The target was an Ead/Ea22-like family protein from Enterobacteriaceae.

Target sequence: MSARIEELESQRKLAFTASNRWADKFREAEKRIAEHRKVLNSLAAVARRYLPDYDEHPEIQAADELLESAAGIGVKGE

Starting minibinder: SSRSESLEDLAKEIAKILRKAGLNELADEFVKIVEENKDKPAEELEEKLKKLADKYGDKLIYKIIKVAAVIVVGVKKKNS

In silico complex, binder last:
Amino acid sequence: MSARIEELESQRKLAFTASNRWADKFREAEKRIAEHRKVLNSLAAVARRYLPDYDEHPEIQAADELLESAAGIGVKGE
Amino acid sequence: SSRSESLEDLAKEIAKILRKAGLNELADEFVKIVEENKDKPAEELEEKLKKLADKYGDKLIYKIIKVAAVIVVGVKKKNS
Repeated sequence: MSARIEELESQRKLAFTASNRWADKFREAEKRIAEHRKVLNSLAAVARRYLPDYDEHPEIQAADELLESAAGIGVKGE
Repeated sequence: SSRSESLEDLAKEIAKILRKAGLNELADEFVKIVEENKDKPAEELEEKLKKLADKYGDKLIYKIIKVAAVIVVGVKKKNS
């Protein structure tokens, strides 16, 4: 077994560890996104108690459109 | 009651929602801005909350602040 094979095995292990770390970071980011969307849903409930037409507010509509476009939900039919 | 729905109570309700998602620093700043500007024209509160939102690059957090701002500014305008 040559030193080159040991070097390649070490490089493969480092790449595998880095891949696992990225997978963990993506899973954590997905959880954070889900929590933040829950916040938006809760705030929408609060808004509707006081401002029944809050979703017609231009800044809310623009933010919704921006987020839907950025999330890659391409079945909106635009 | 109407007293439990004061602007400060509303801001604290919104802040509680934020803290449940781990947004504790945002919740603190949001309440502080509302309390500091509750007796000023609604436009000043709106401006301060816009500046708060502009501090965040994350689009979801930005929208969260914008929605929270629309709620408290809108209620303040209805009560004035």

Every structure and binding outcome described here was computed, not measured.

## Round 1: K78M

The first swap, K78M, sat near the end of the binder's fourth helix, where Lys78 made a hydrogen bond to the backbone of the target's Tyr50. With K78M in place, the binder was predicted to far outperform the starting design, and it became the incumbent, the design to beat.

Met78 gave up the hydrogen bond and lay against the target's Pro52, in a loop. A flexible, nonpolar side chain probably suited the proline ring better than a charged one. Other contacts shifted too: the binder's Glu13 gained a hydrogen bond to target Tyr50, and its Lys63 traded target Leu40 and Ala63 for Leu66.

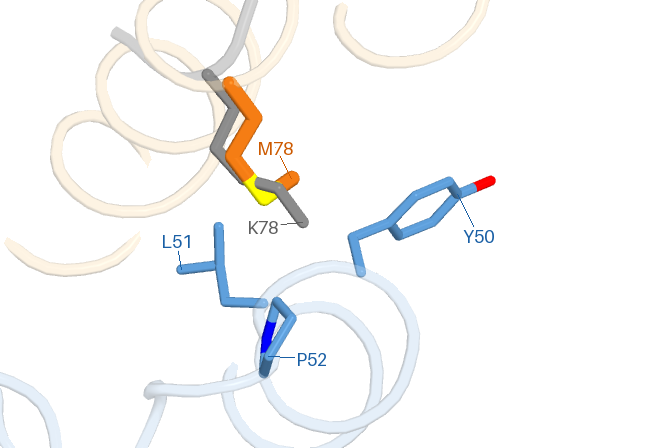
K78M, with the old side chain in gray, the new one in orange, and the target's Tyr50, Leu51 and Pro52 in blue. In every panel, a dashed line is a polar contact in that particular model; the text follows the consensus of the predictions, so the two can differ.

## Round 2: A21G and K63N

A21G changed a first-helix alanine that grazed the target's Glu35 and Val39, while K63N replaced the fourth-helix lysine resting on target Leu66. Relative to the incumbent, the pair probably bound better, according to the prediction, and both swaps were carried forward.

Gly21 still only skimmed the target, whereas Asn63 touched target Leu40 as well as Leu66. A shorter, uncharged side chain may have fitted more comfortably beside these leucines, but neither swap was tested alone, so neither could take the credit.

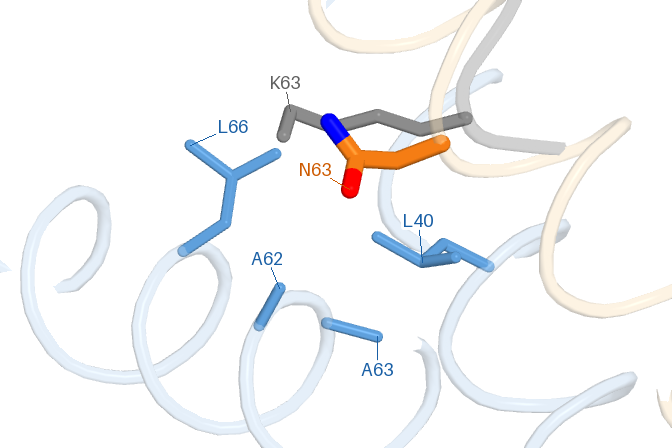
K63N beside the target's Leu40, Ala62, Ala63 and Leu66.

## Round 3: L10A

L10A trimmed a first-helix leucine that leaned on the target's Tyr50. If this swap was made, binding was expected to be comparable, so the incumbent stayed.

Ala10 still reached that tyrosine, and the binder's Ile71 picked up a contact with it while losing target Leu43. The bulk of leucine seemed dispensable at position 10.

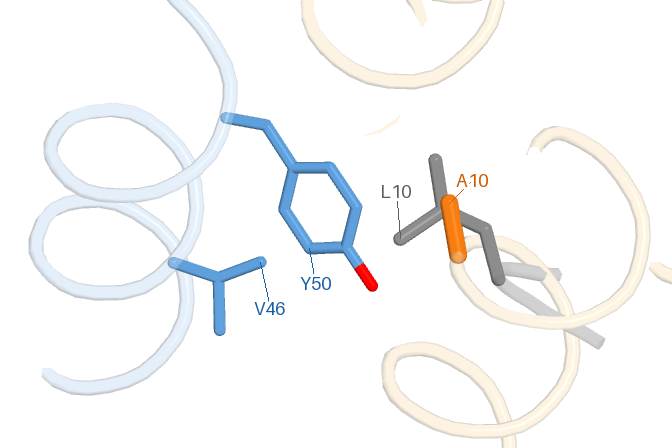
L10A with the target's Val46 and Tyr50.

## Round 4: I17L and Y62K

I17L reshaped a first-helix side chain lying across the target's Val39, Ser42 and Leu43. Y62K replaced a fourth-helix tyrosine that had no lasting contact with the target. The pair was best thought of as neutral for predicted binding, and was not kept.

Leu17 held on to target Ser42 alone, and Lys62 stayed out of the interface. The isoleucine's broader contact apparently contributed less than its appearance suggested.

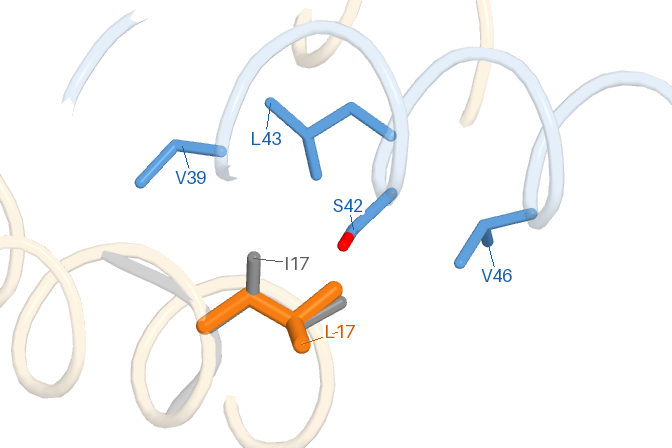
I17L among the target's Val39, Ser42, Leu43 and Val46.

## Round 5: E13Y and I61T

E13Y removed a first-helix glutamate that formed a salt bridge with the target's Arg49 and a hydrogen bond with its Tyr50. I61T replaced a fourth-helix isoleucine set against target His36. With both in place, the binder matched the incumbent in predicted binding, and neither was retained.

Tyr13 lay against target Val46 and hydrogen-bonded to Arg49, while Thr61 only brushed target His36. The tyrosine may have made up for the salt bridge, or the bridge may have been worth little to begin with.

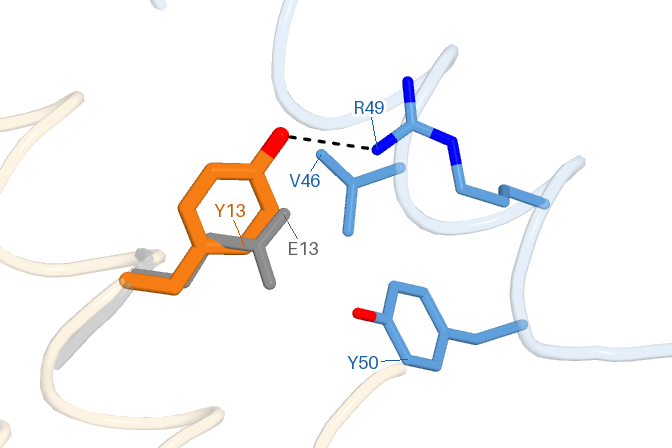
E13Y near the target's Val46, Arg49 and Tyr50.

## Round 6: E13D

E13D kept the negative charge but shortened the side chain that reached the target's Arg49 and Tyr50. Relative to the incumbent, this variant probably bound about the same, as modelled, and it was set aside.

Asp13 made no consistent contact with the target. Losing both the salt bridge and the hydrogen bond at no evident cost suggested that they added little, as often happens when water competes for polar groups.

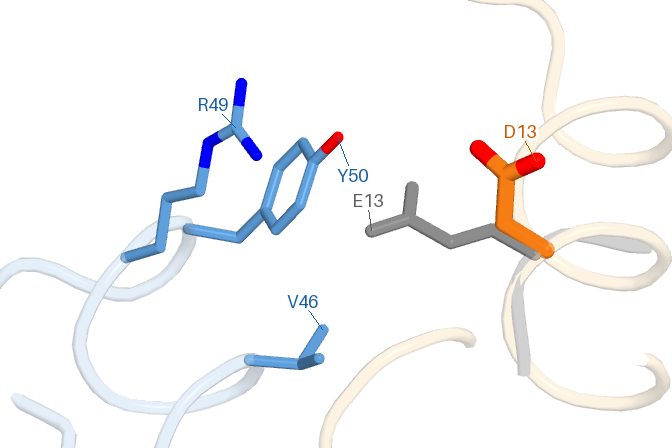
E13D with the target's Val46, Arg49 and Tyr50.

## Round 7: I17P and K20A

Both swaps fell in the binder's first helix. I17P replaced the isoleucine touching target Val39, Ser42 and Leu43, and K20A shortened a lysine that just reached target Glu35. If both were made, predicted binding was likely to be comparable, and the incumbent held.

Pro17 kept contact with target Leu43, and Ala20 had no regular partner. Proline lacks a backbone amide hydrogen and usually strains a helix, so the tolerance was notable. The contacts did not explain it.

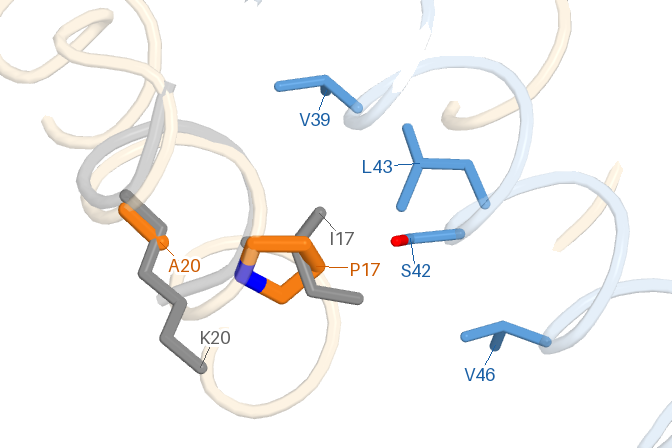
I17P and K20A with the target's Val39, Ser42, Leu43 and Val46.

## Round 8: L10M and E13D

L10M changed the binder leucine beside target Tyr50, and E13D again shortened the glutamate bonded to target Arg49 and Tyr50. Together they amounted to a neutral change in computed binding, and were dropped.

Met10 touched the target's Val46 as well as Tyr50, while Asp13 again fell out of contact. Target Tyr50 also gained the binder's Glu5 as a neighbor and lost its Val75. Several arrangements around this ring seemed to serve equally well.

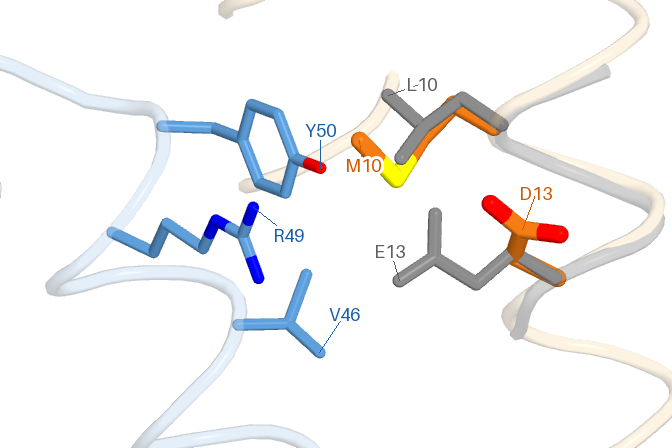
L10M and E13D beside the target's Val46, Arg49 and Tyr50.

## Round 9: E5R and K20A

E5R reversed a charge early in the first helix. The binder's Glu5 had hydrogen-bonded to target Tyr50 in the starting design but had no stable contact in the incumbent. K20A again removed the lysine grazing target Glu35. With these swaps in place, the binder was predicted to match the incumbent, which remained.

Neither Arg5 nor Ala20 engaged the target reliably, which probably explained why changing their charges mattered so little.

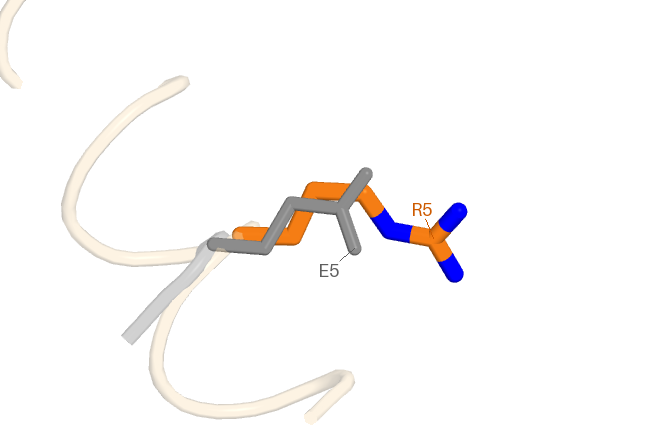
E5R, with no target residue close enough to be drawn.

## Round 10: E13Y and V75W

E13Y revisited the glutamate paired with target Arg49 and Tyr50, this time alongside V75W, which enlarged a fourth-helix valine touching the same tyrosine. Relative to the incumbent, the prediction was for much the same binding, so neither swap stayed.

Tyr13 again met target Val46 and hydrogen-bonded to Arg49. Trp75 rested against target Tyr50 without finding new partners, suggesting that there was room for a large ring but little reward for one.

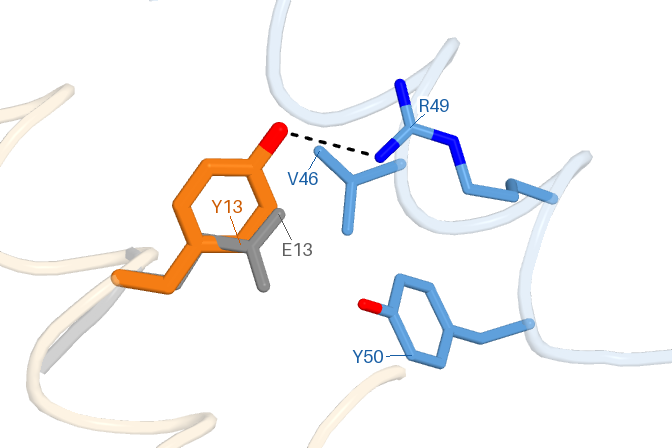
E13Y alongside the target's Val46, Arg49 and Tyr50.

## Round 11: V67I and V70L

V67I and V70L each added a carbon to a fourth-helix side chain. The binder's Val67 sat against target Leu40, Leu43 and Ile60, and its Val70 against target His57, Glu59 and Ile60. If both swaps were made, binding was expected to be poorer, and they were rejected.

Ile67 lost target Leu40 and gained Glu59 and Ala63, while Leu70 added target Leu51. The binder's Asn63 also lost target Leu40. The larger side chains may have crowded an already snug fit, though the effect could not be assigned to either alone.

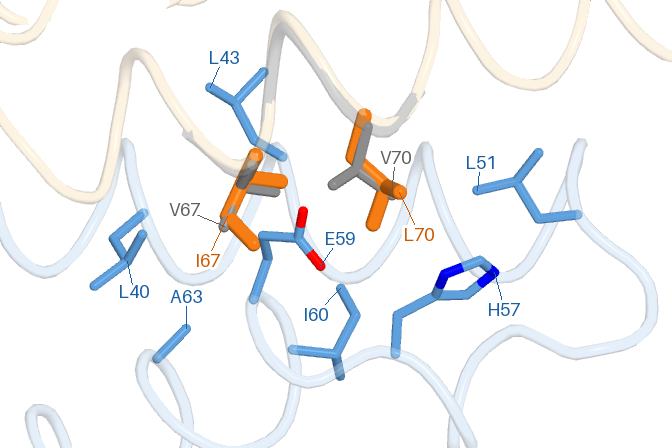
V67I and V70L among the target's Leu40, Leu43, Leu51, His57, Glu59, Ile60 and Ala63.

## Round 12: I14Y

I14Y put an aromatic ring in the first helix, where the binder's Ile14 nestled against the target's Leu43. This swap came out as a large downgrade to predicted binding, and the incumbent stood.

Tyr14 touched target Leu43 and Val46 and hydrogen-bonded to the backbone of that leucine. Along the binder's fourth helix, however, Lys59, Asn63 and Val70 lost their respective contacts with target Leu66, Leu40 and Ile60. The ring probably acted as a wedge, gaining local contacts while loosening the wider interface.

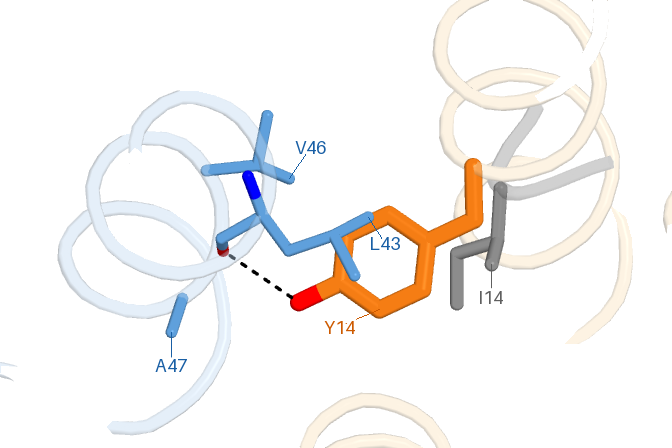
I14Y with the target's Leu43, Val46 and Ala47.

## Round 13: L18M and I65V

L18M changed a first-helix leucine in glancing contact with the target's Val39 and Leu43. I65V trimmed a fourth-helix isoleucine with no regular target partner. With the pair in place, the binder drew level with the incumbent in modelled binding and did not replace it.

Met18 only brushed target Val39, and Val65 remained uninvolved. Both swaps preserved nonpolar character away from the main contacts, which likely made them easy to accommodate.

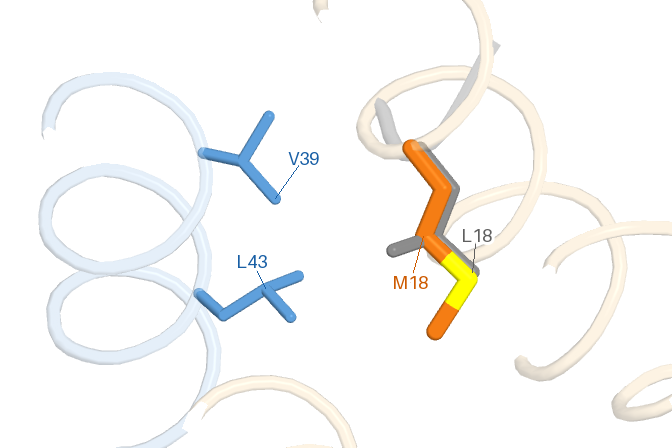
L18M near the target's Val39 and Leu43.

## Round 14: L23M

L23M altered the loop after the binder's first helix, where Leu23 leaned on the target's His36. Relative to the incumbent, the variant probably bound the same, going by the prediction, and was not adopted.

Met23 kept that contact and also reached target Val39. Any benefit may have been offset by the cost of holding a more flexible side chain still.

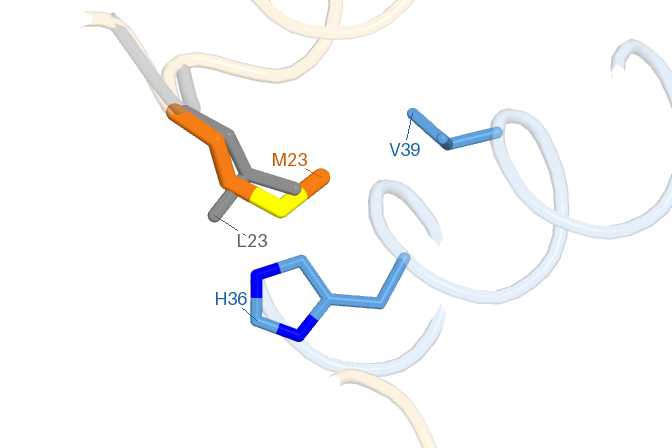
L23M beside the target's His36 and Val39.

## Round 15: K66R

K66R exchanged one positive side chain for another in the fourth helix, where Lys66 lay alongside the target's Glu59. If the swap was made, computed binding was likely to be comparable, so the lysine stayed.

Arg66 kept the contact and added a salt bridge to that glutamate. The attraction may have done little more than repay the cost of pulling both charges away from water.

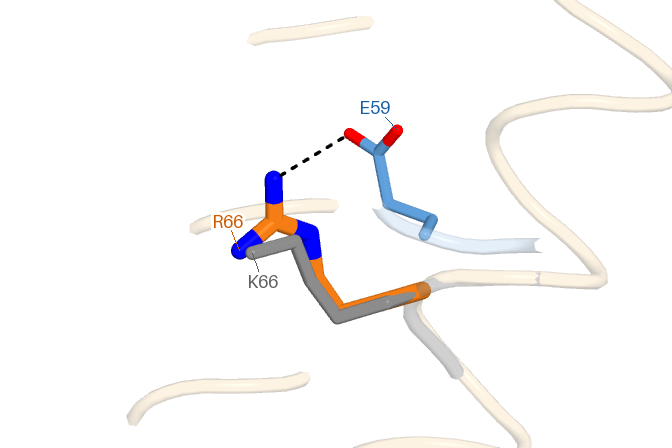
K66R with the target's Glu59.

## Round 16: K59V

K59V replaced a fourth-helix lysine resting against the target's Leu66. It read as a neutral swap for predicted binding and was not carried forward.

The shorter Val59 scarcely reached that leucine, suggesting that the lysine's contact had not been a major support.

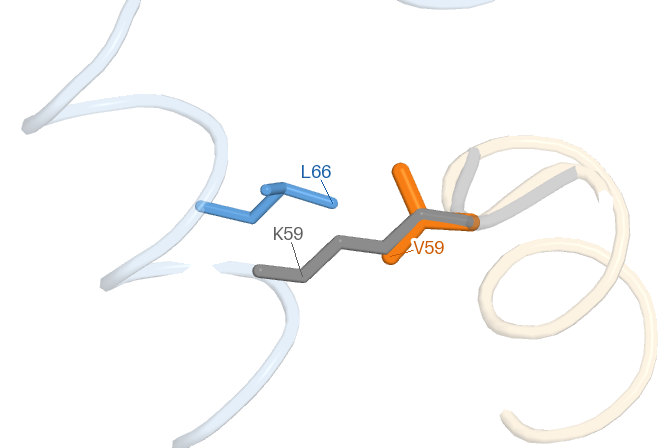
K59V near the target's Leu66.

## Round 17: L18M

L18M returned on its own, replacing the binder leucine that skimmed target Val39 and Leu43. With it in place, the binder was expected to match the incumbent, which was retained.

Met18 again made only light contact with target Val39. Together with round 13, this suggested that L18M and I65V had each been neutral, rather than cancelling one another.

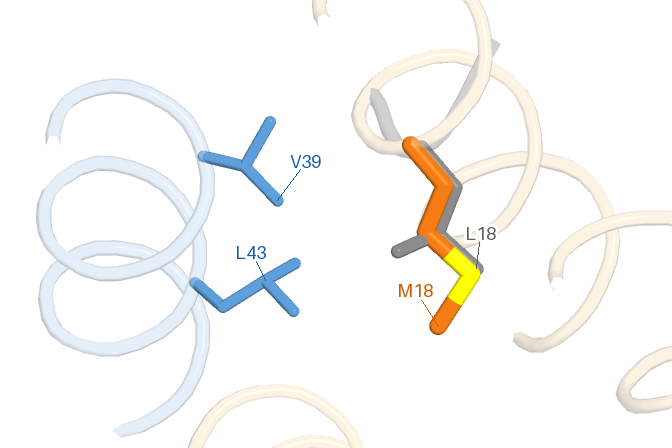
L18M with the target's Val39 and Leu43.

## What the predictions favored

The best design was the incumbent from round 2. It carried K78M, A21G and K63N, and was predicted to bind far better than the starting design, with a confidently modelled interface.

Final sequence: SSRSESLEDLAKEIAKILRKGGLNELADEFVKIVEENKDKPAEELEEKLKKLADKYGDKLIYNIIKVAAVIVVGVKKMNS

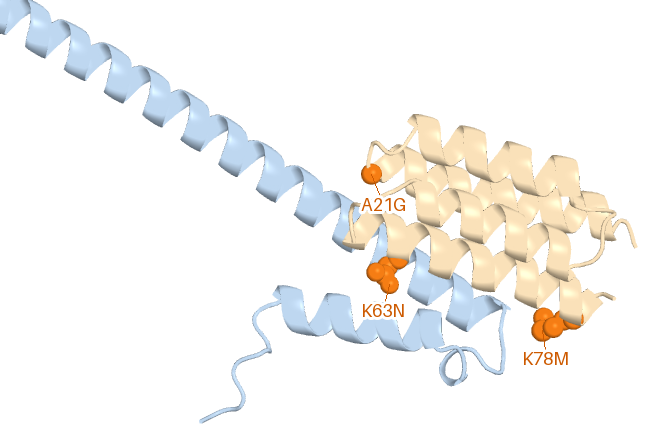
The final complex, with the target in pale blue, the binder in pale orange and the side chains that differ from the start as orange spheres.

The predictions favored a largely nonpolar face built from the binder's first and fourth helices. Its Ile14, Ile64, Val67 and Ile71 covered the target helix around Leu40 and Leu43, with binder Leu60 near target His36 and binder Val70 against target Ile60. Binder positions 60, 64 and 71 were never varied, so their role was inferred from contacts alone.

The clearest preference was for methionine over lysine at binder position 78, facing the target's Pro52. The binder's small Gly21 and uncharged Asn63 were favored as a pair. Its positions 10, 13, 17, 18, 23, 59, 66 and 75 accepted the alternatives tried, and salt bridges to the target's Arg49 or Glu59 brought no evident predicted gain.

What the predictions discouraged was extra bulk in the middle of the interface: tyrosine at binder position 14, or larger side chains at 67 and 70 together. They favored keeping isoleucine at 14 and compact valines at 67 and 70, even when bigger residues reached more of the target.